Engineer: The target is pyridoxamine 5-phosphate oxidase from Microbacteriaceae.

Target sequence: MNAAIRAASPDTSVLTGPDCWELLRGADLARLAVVTPDGADILPVNYVVDAETLVFRTAPGQKLRELTAEPRVALEVDGVMGSMRWSVVVRGVAHRLDRDDEIEASGVLALVPANPAPKHNFVRVEPGRVSGRRFPTQR

Starting nanobody, numbered sequentially: QVQLQESGGGLVQAGGSLRLSCAASGSLLSFLSVGWYRQAPGKQRELVAVIVTRGINYADSVKGRFTISRDNAKNTVYLQMDSLRPEDTAVYYCNAIKYDDVWGDYWGQGTQVTVSS

The predicted pose of the binder on its target:
């Protein structure tokens, strides 16, 4: 490993913002990073893209309270396309959707099963920074 | 680098009203999130109201009583607090988060609101 390999290497490329959003629209599972009083936590969330935001469902209780107290979050989504892996990180702020018209317009109800629990909380992440990378899969 | 200055706190009787102001030293348009938090003695800081790009969010305890707004020309955020209750007593802090630095948030010094019964 040397400077010539790093300088010429196509190992990692930086994705544009539009490329990031296209990849995010084609996926449905994110790792949500949150800050809690006990430290950082990561949990999987299914999401939809609404314009350039991400919207997901969460159960009522402690996790919603933690997001209300510390709304700064990161989401990571990744996948494989051909011989390449990609990863997109969204840093932003989370807030609860309160009104039925907001919830319906977001498209998040597509995540709710045909027989949903009567109490759902829906959260939108407003992006501040979106960054993405693409790199080769290892054999 | 952004300075936030709250004003408008004070003592008020239950059922009364106050309007808090938060003046920013820079453009409000640079913020992803701007809003109000509060902290009562011995409690954790909690969200009161926040303006984000696509909407406004209120804590359940204040919905229908508090209204957040902003004036971009004056770089000022307001919290109109109506139907105040003793449990609204706290130091109220203005907070802002910039688009390009989500983890570098900005806080004002706080303004005391005291609601007497």
């Amino acid at each position: 490993m040397n400077a010539a390999i790093r300088a010429a290497s196509p190992d990692t490329s930086v994705l544009t913002g539009p490329d990031c959003w296209e990849l995010l629209r084609g996926a449905d599972l994110a790792r949500l990073a949150v800050v809690t009083p006990d430290g950082a936590d990561i949990l999987p969330v299914n999401y939809v893209v609404d314009a350039e935001t991400l919207v997901f469902r969460t159960a009522p209780g402690q996790k919603l309270r933690e997001l209300t107290a510390e709304p700064r979050v990161a989401l990571e989504v990744d996948g494989v396309m051909g011989s390449m892996r990609w990863s997109v990180v969204v840093r932003g702020v989370a807030h609860r959707l309160d009104r039925d018209d907001e919830i319906e317009a977001s498209g998040v109800l597509a995540l709710v099963p045909a027989n949903p629990a009567p109490k759902h909380n829906f959260v939108r992440v407003e992006p501040g920074r979106v960054s993405g990378r693409r790199f080769p899969t290892q054999r | 680098q952004v300075q936030l200055q709250e004003s408008g706190g004070g003592l008020v009787q239950a059922g009364g009203s106050l309007r808090l102001s938060c003046a920013a030293s820079g453009s409000l348009l640079s913020f992803l999130s701007v809003g109000w938090y509060r902290q009562a003695p011995g409690k954790q800081r909690e969200l009161v109201a926040v303006i984000v790009t696509r909407g406004i969010n209120y804590a359940d305890s204040v919905k229908g009583r508090f209204t957040i707004s902003r004036d971009n020309a004056k770089n000022t955020v307001y919290l109109q607090m109506d139907s105040l209750r003793p449990e609204d007593t706290a130091v109220y802090y203005c907070n802002a988060i910039k688009y390009d630095d989500v983890w570098g948030d900005y806080w004002g010094q706080g303004t005391q609101v005291t609601v007497s019964s």

Analyst: All structures and binding effects here are computed estimates, untested by experiment.

Engineer: The first step is R54N/Y99S. Binder R54, in CDR2, contacts target T53 and R124 and forms a salt bridge with E126. Y99, in CDR3, grazes P127, G128 and R129. Gain, loss, or wash?

Analyst: A predicted wash, so the starting design stays. N54 hydrogen-bonds to E126 and keeps the backbone bond R54 made there, which may compensate for the lost salt bridge. S99 remains peripheral.

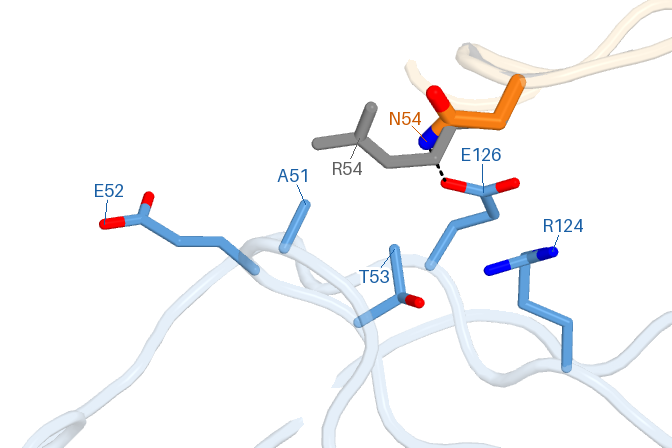
R54N near target T53, R124 and E126, with the old side chain gray, the new one orange and target residues blue. These views use one predicted model apiece and draw its polar contacts as dashes; the description keeps to bonds found in a majority of the models.

Engineer: Next is L32F/Y58F. Binder L32, in CDR1, rests against target G92, V93, E126 and P127, while Y58 skims R96 and D98. Would you expect this to destabilise the complex?

Analyst: Yes, severely, and no reliable binding arrangement is predicted. Phenylalanine may be too bulky for leucine's site, though Y58F could contribute.

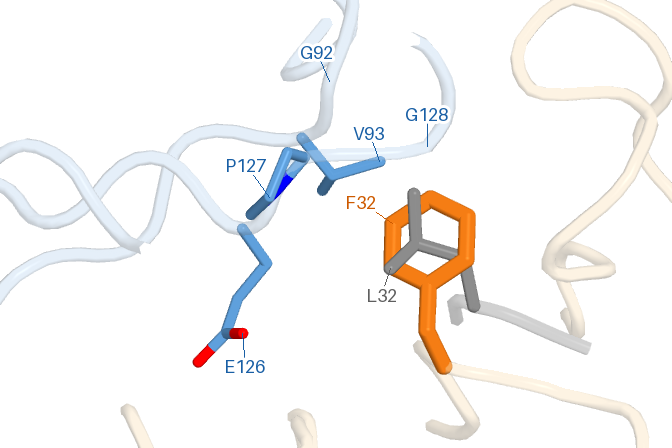
L32F beside target G92, V93, E126 and P127.

Engineer: Binder V102, in CDR3, lies against target R72 and G92. What's the binding verdict on V102P?

Analyst: Unfavorable: weaker predicted binding, with the nanobody's placement uncertain. Proline restricts the backbone and removes its amide hydrogen, which may disrupt the loop's fit.

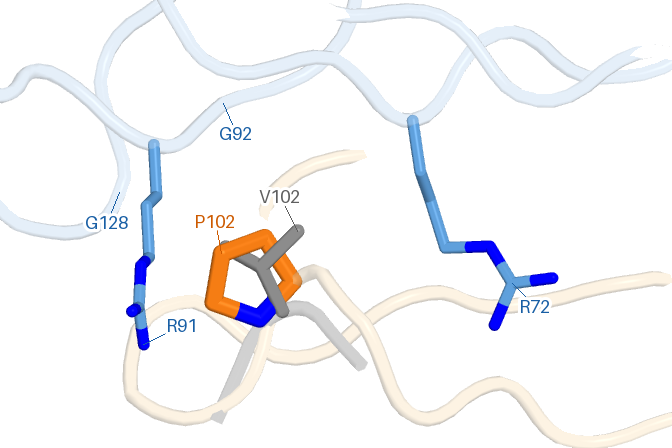
V102P near target R72, R91 and G92.

Engineer: Binder D100, also in CDR3, has no consistent target contact. Is D100E predicted to improve on the best design so far?

Analyst: Yes, an improvement, and it carries forward. The longer acid just reaches target R129, so charge attraction may help. That faint contact hardly explains the gain, especially as binder L47 loses T68 and W103 loses V73.

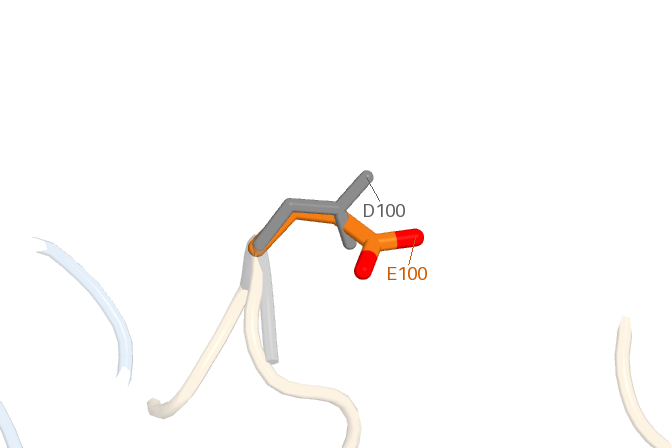
D100E, with no target residue close enough to draw.

Engineer: Binder D105, in CDR3, forms a salt bridge with target R72. Does D105N compromise recognition?

Analyst: Yes, predicted recognition suffers badly. N105 still touches R72, but the salt bridge is gone, and added W103 contacts with target V73 and R91 don't compensate. Since the two side chains are similar in size, charge is probably what matters.

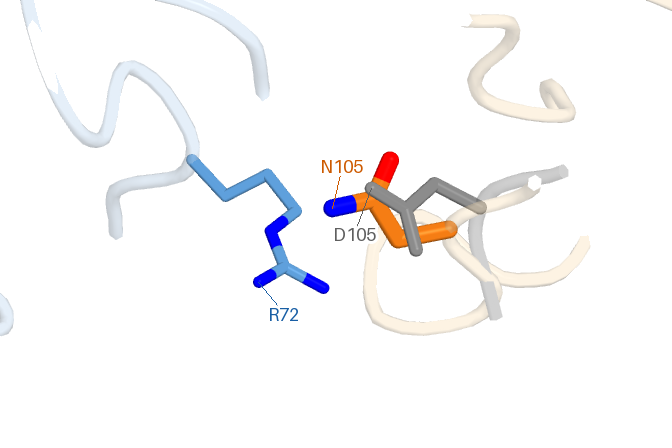
D105N beside target R72.

Engineer: Binder S33, in CDR1, brushes target V93, and Y99 now sits against G128. A quick check on S33D/Y99A: gain, loss, or wash?

Analyst: A large predicted loss, with no dependable binding mode. Aspartate beside nonpolar V93 may be costly, and alanine removes the tyrosine ring. Their effects can't be separated.

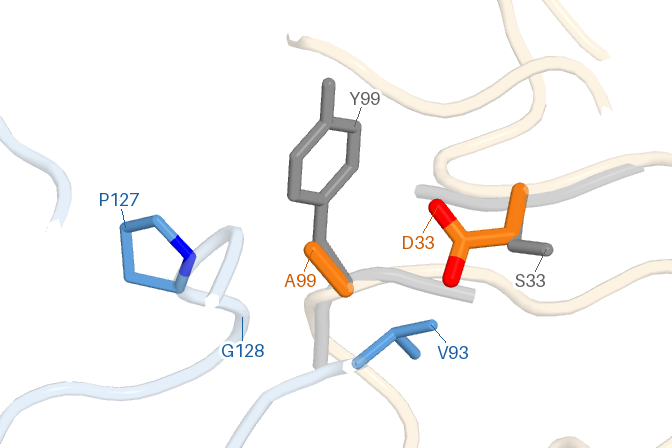
S33D/Y99A laid onto the earlier design's pose, near target V93, P127 and G128.

Engineer: Binder I97, in CDR3, leans on target R72. Would you expect I97L to destabilise the complex?

Analyst: Yes, greatly: the prediction no longer settles on a complex. Leucine branches differently and might fit poorly in this version of the loop, but the contacts don't explain so large a drop.

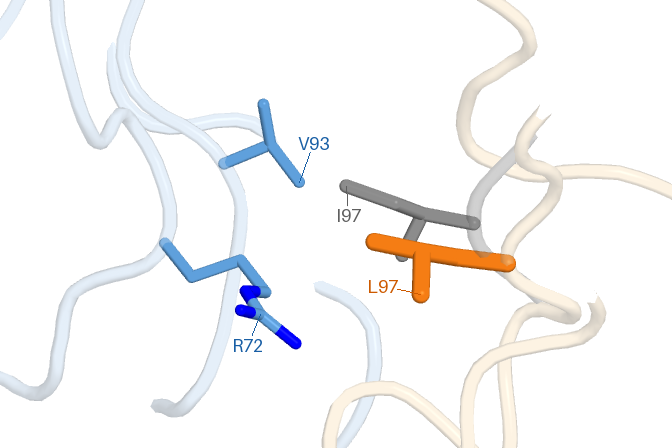
I97L near target R72 and V93.

Engineer: Binder L32 still meets target G92, V93, E126 and P127, and the binder's T53, in CDR2, grazes E126. What's the verdict on L32N/T53K?

Analyst: Unfavorable, with weaker binding expected. N32 retains only V93, and binder V102 loses R72, R91 and G92. K53 gains a backbone hydrogen bond with E126, and binder Y37, L47 and I97 add contacts around T68 and P71. Losing leucine's nonpolar surface may outweigh these, though neither substitution is isolated.

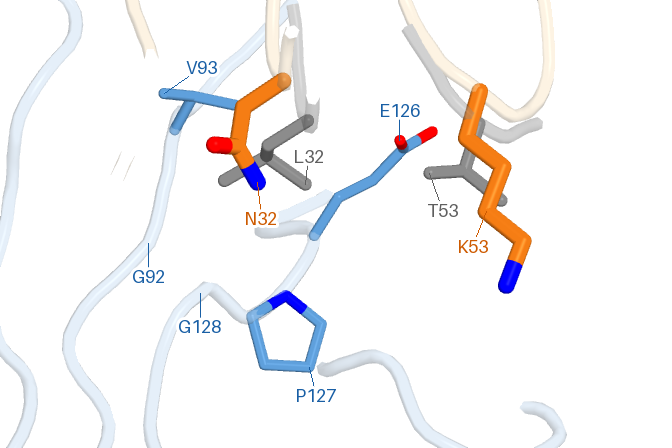
L32N/T53K near target G92, V93, E126 and P127.

Engineer: Binder V102 contacts target R72, R91 and G92, and W103 contacts R72. Would V102T/W103I improve on the best design so far?

Analyst: No, it is predicted to fall behind. I103 keeps R72, but T102 has no lasting contact, and a few gains elsewhere don't make up the difference. Threonine is valine-sized but polar, suggesting this site prefers hydrocarbon. Losing tryptophan's ring may also hurt.

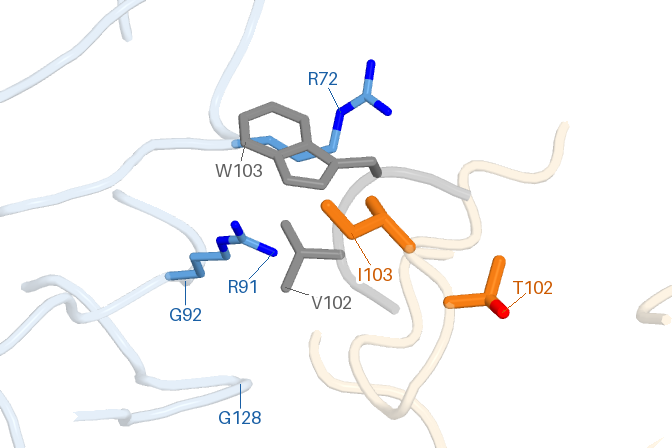
V102T/W103I near target R72, R91 and G92.

Engineer: Binder R54 lies along target T53, R124 and E126, with a backbone hydrogen bond to E126, while I97 touches R72. Does R54I/I97R compromise recognition?

Analyst: Yes, heavily in the prediction, which finds no convincing placement. R97 would put a positive charge beside R72, and I54 has no polar side chain for E126. Either could be responsible.

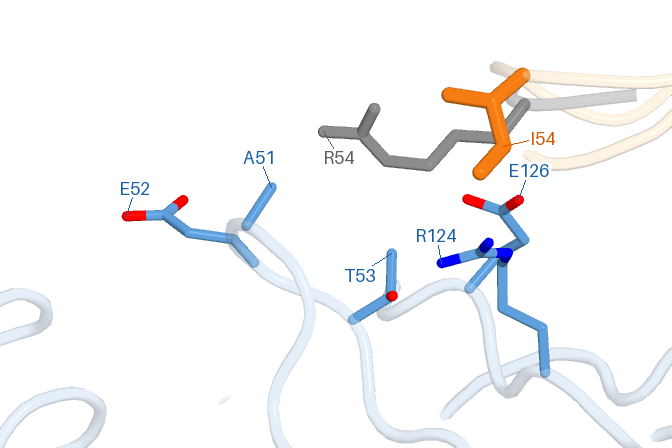
R54I laid onto the earlier design's pose, near target T53, R124 and E126.

Engineer: Now T53P/V102I. Binder T53 skims target E126, and V102 sits against R72, R91 and G92. Gain, loss, or wash?

Analyst: A predicted gain, and both substitutions join D100E. P53 settles against E126, while I102 keeps all three contacts and adds a backbone hydrogen bond with R72. Proline may steady CDR2 and isoleucine may fill its site better, but neither earns the credit alone.

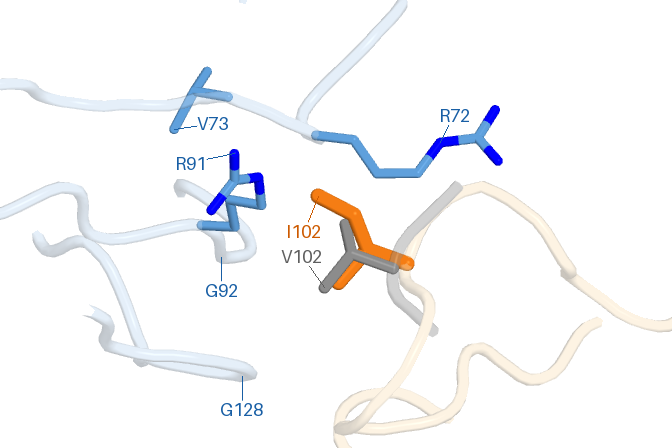
V102I near target R72, V73, R91 and G92.

Engineer: In this design, binder I97 touches target R72 and V93. Would you expect I97L to destabilise the complex here?

Analyst: No, predicted stability is about the same, so I97 stays. L97 keeps R72 and loses V93. The same substitution was very damaging earlier, so tolerance apparently depends on the rest of the binder, perhaps on support from P53 and I102.

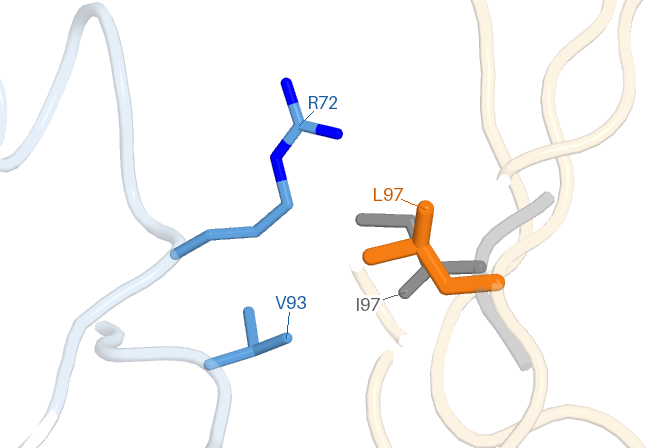
I97L near target R72 and V93.

Engineer: Binder Y99 rests on target G128. I102 contacts R72, R91 and G92, with that backbone bond to R72. What's the verdict on Y99P/I102P?

Analyst: Strongly unfavorable for predicted binding. P99 keeps G128, but P102 retains only R91 and loses the hydrogen bond. Binder W103 also loses E70, while N57 gains contact with R96. Two prolines may distort CDR3, consistent with the earlier setback from proline at 102 alone.

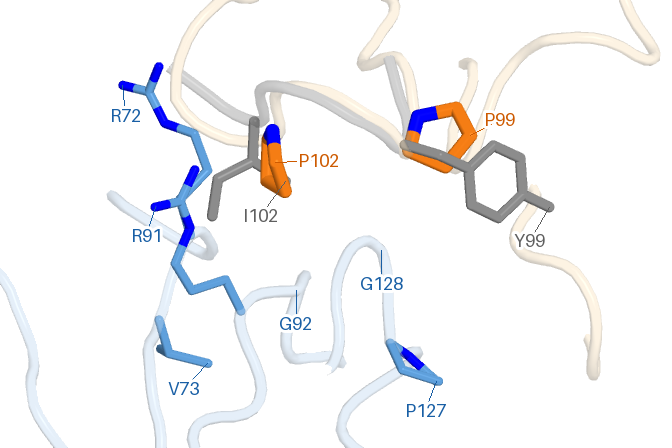
Y99P/I102P near target R72, R91, G92 and G128.

Engineer: Binder R54 has its salt bridge and backbone bond with target E126, and touches T53 and the like-charged R124. Y99 touches G128. Is R54Y/Y99E an improvement on the best design so far?

Analyst: No, it is predicted to be far worse. Y54 keeps those neighbours and the backbone bond and adds A51, but loses the salt bridge. E99 keeps G128, and binder E100 gains a backbone bond with R129. Since R54N/Y99S was tolerated, the missing bridge is an incomplete explanation. Tyrosine's bulk or the added acid may matter.

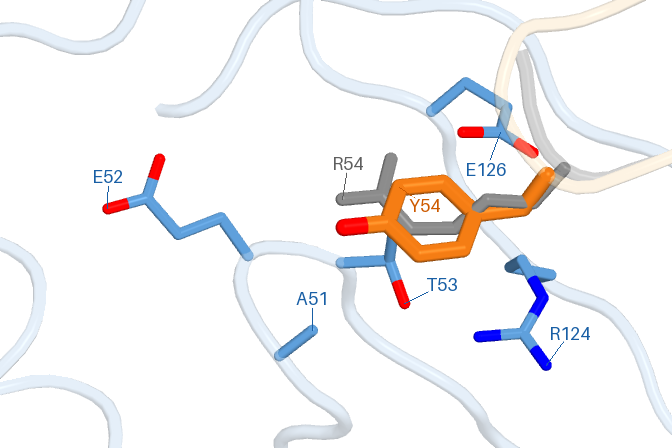
R54Y near target A51, T53, R124 and E126.

Engineer: Neither binder S33 nor Y58 now makes a consistent target contact. Does S33L/Y58Q compromise recognition?

Analyst: No, predicted recognition improves, and both are kept. L33 reaches target P71 and V93, while Q58 only brushes T68. The gain comes despite losing hydrogen bonds from binder N57 to R96 and from I102 to R72. Leucine covering a nonpolar patch is a plausible reason, though Y58Q may contribute.

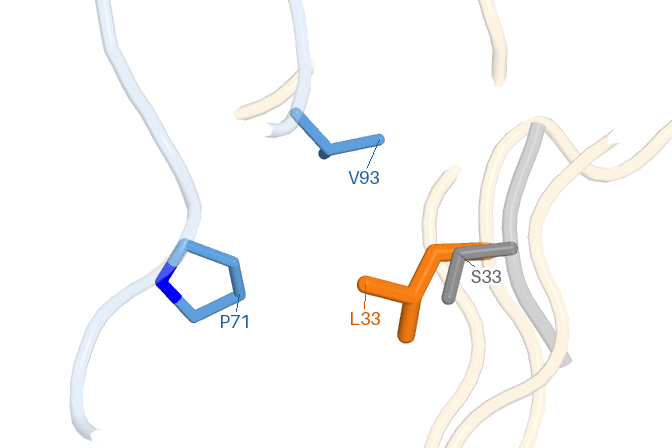
S33L beside target P71 and V93.

Engineer: Binder W103 lies against target V35 and R72. Is W103Q a gain, a loss, or a wash?

Analyst: A predicted loss. Q103 makes a backbone hydrogen bond with R72 but gives up V35. Binder V52 loses V93, Y99 loses G128, and L47 shifts from P71 to T68. Tryptophan's broad ring probably seats the loop better than a small polar group does.

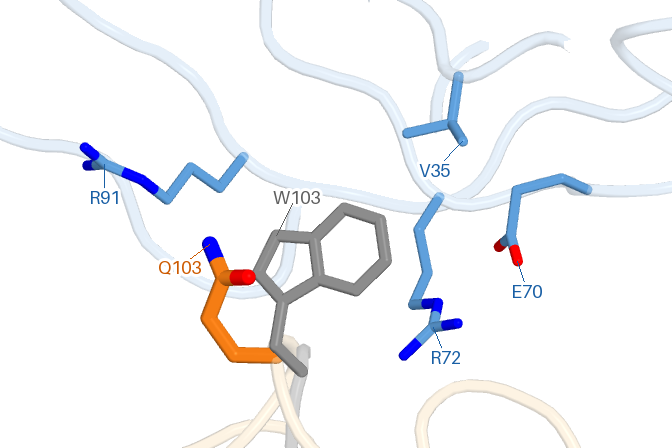
W103Q near target V35, E70, R72 and R91.

Engineer: Which design is best overall?

Analyst: The one carrying S33L/T53P/Y58Q/D100E/V102I. It is predicted to bind far better than the start, with a confidently modelled interface.

Final sequence: QVQLQESGGGLVQAGGSLRLSCAASGSLLSFLLVGWYRQAPGKQRELVAVIVPRGINQADSVKGRFTISRDNAKNTVYLQMDSLRPEDTAVYYCNAIKYEDIWGDYWGQGTQVTVSS

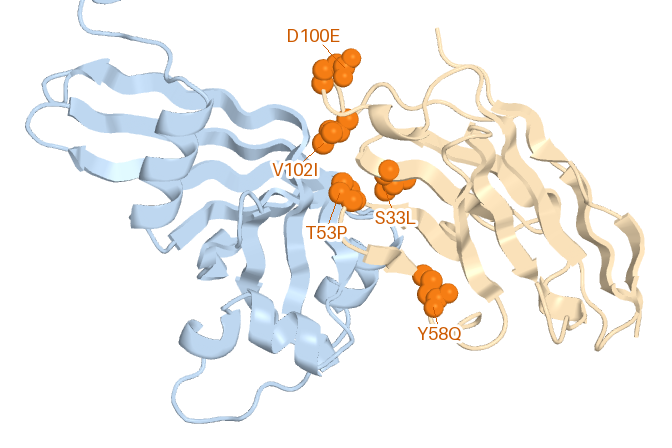
The whole final complex, with the target pale blue, the binder pale orange and side chains that differ from the start as orange spheres.

Engineer: What does this target want from a binder?

Analyst: The predictions favor surrounding target R72 with an acid at binder 105 and nonpolar side chains: isoleucine at 97 and 102, and tryptophan at 103, which also reaches V35. The evidence for D105 and W103 is clearest, because each was changed alone.

Around target V93, they favor leucines at binder 32 and 33, extending toward P127 and P71 respectively. Target E126 is met by binder P53 and R54, although asparagine at 54 was tolerated alongside Y99S. Glutamate is favored over aspartate at 100 for unclear reasons, and Q58's own contribution is unknown.

The predictions argue against neutralising 105, putting proline at 102, or replacing W103 with glutamine. With less certainty, because they came in pairs, they also disfavor phenylalanine or asparagine at 32, acids at 33 or 99, isoleucine or tyrosine at 54, arginine at 97 and threonine at 102. Even leucine at 97 is tolerated only in some backgrounds.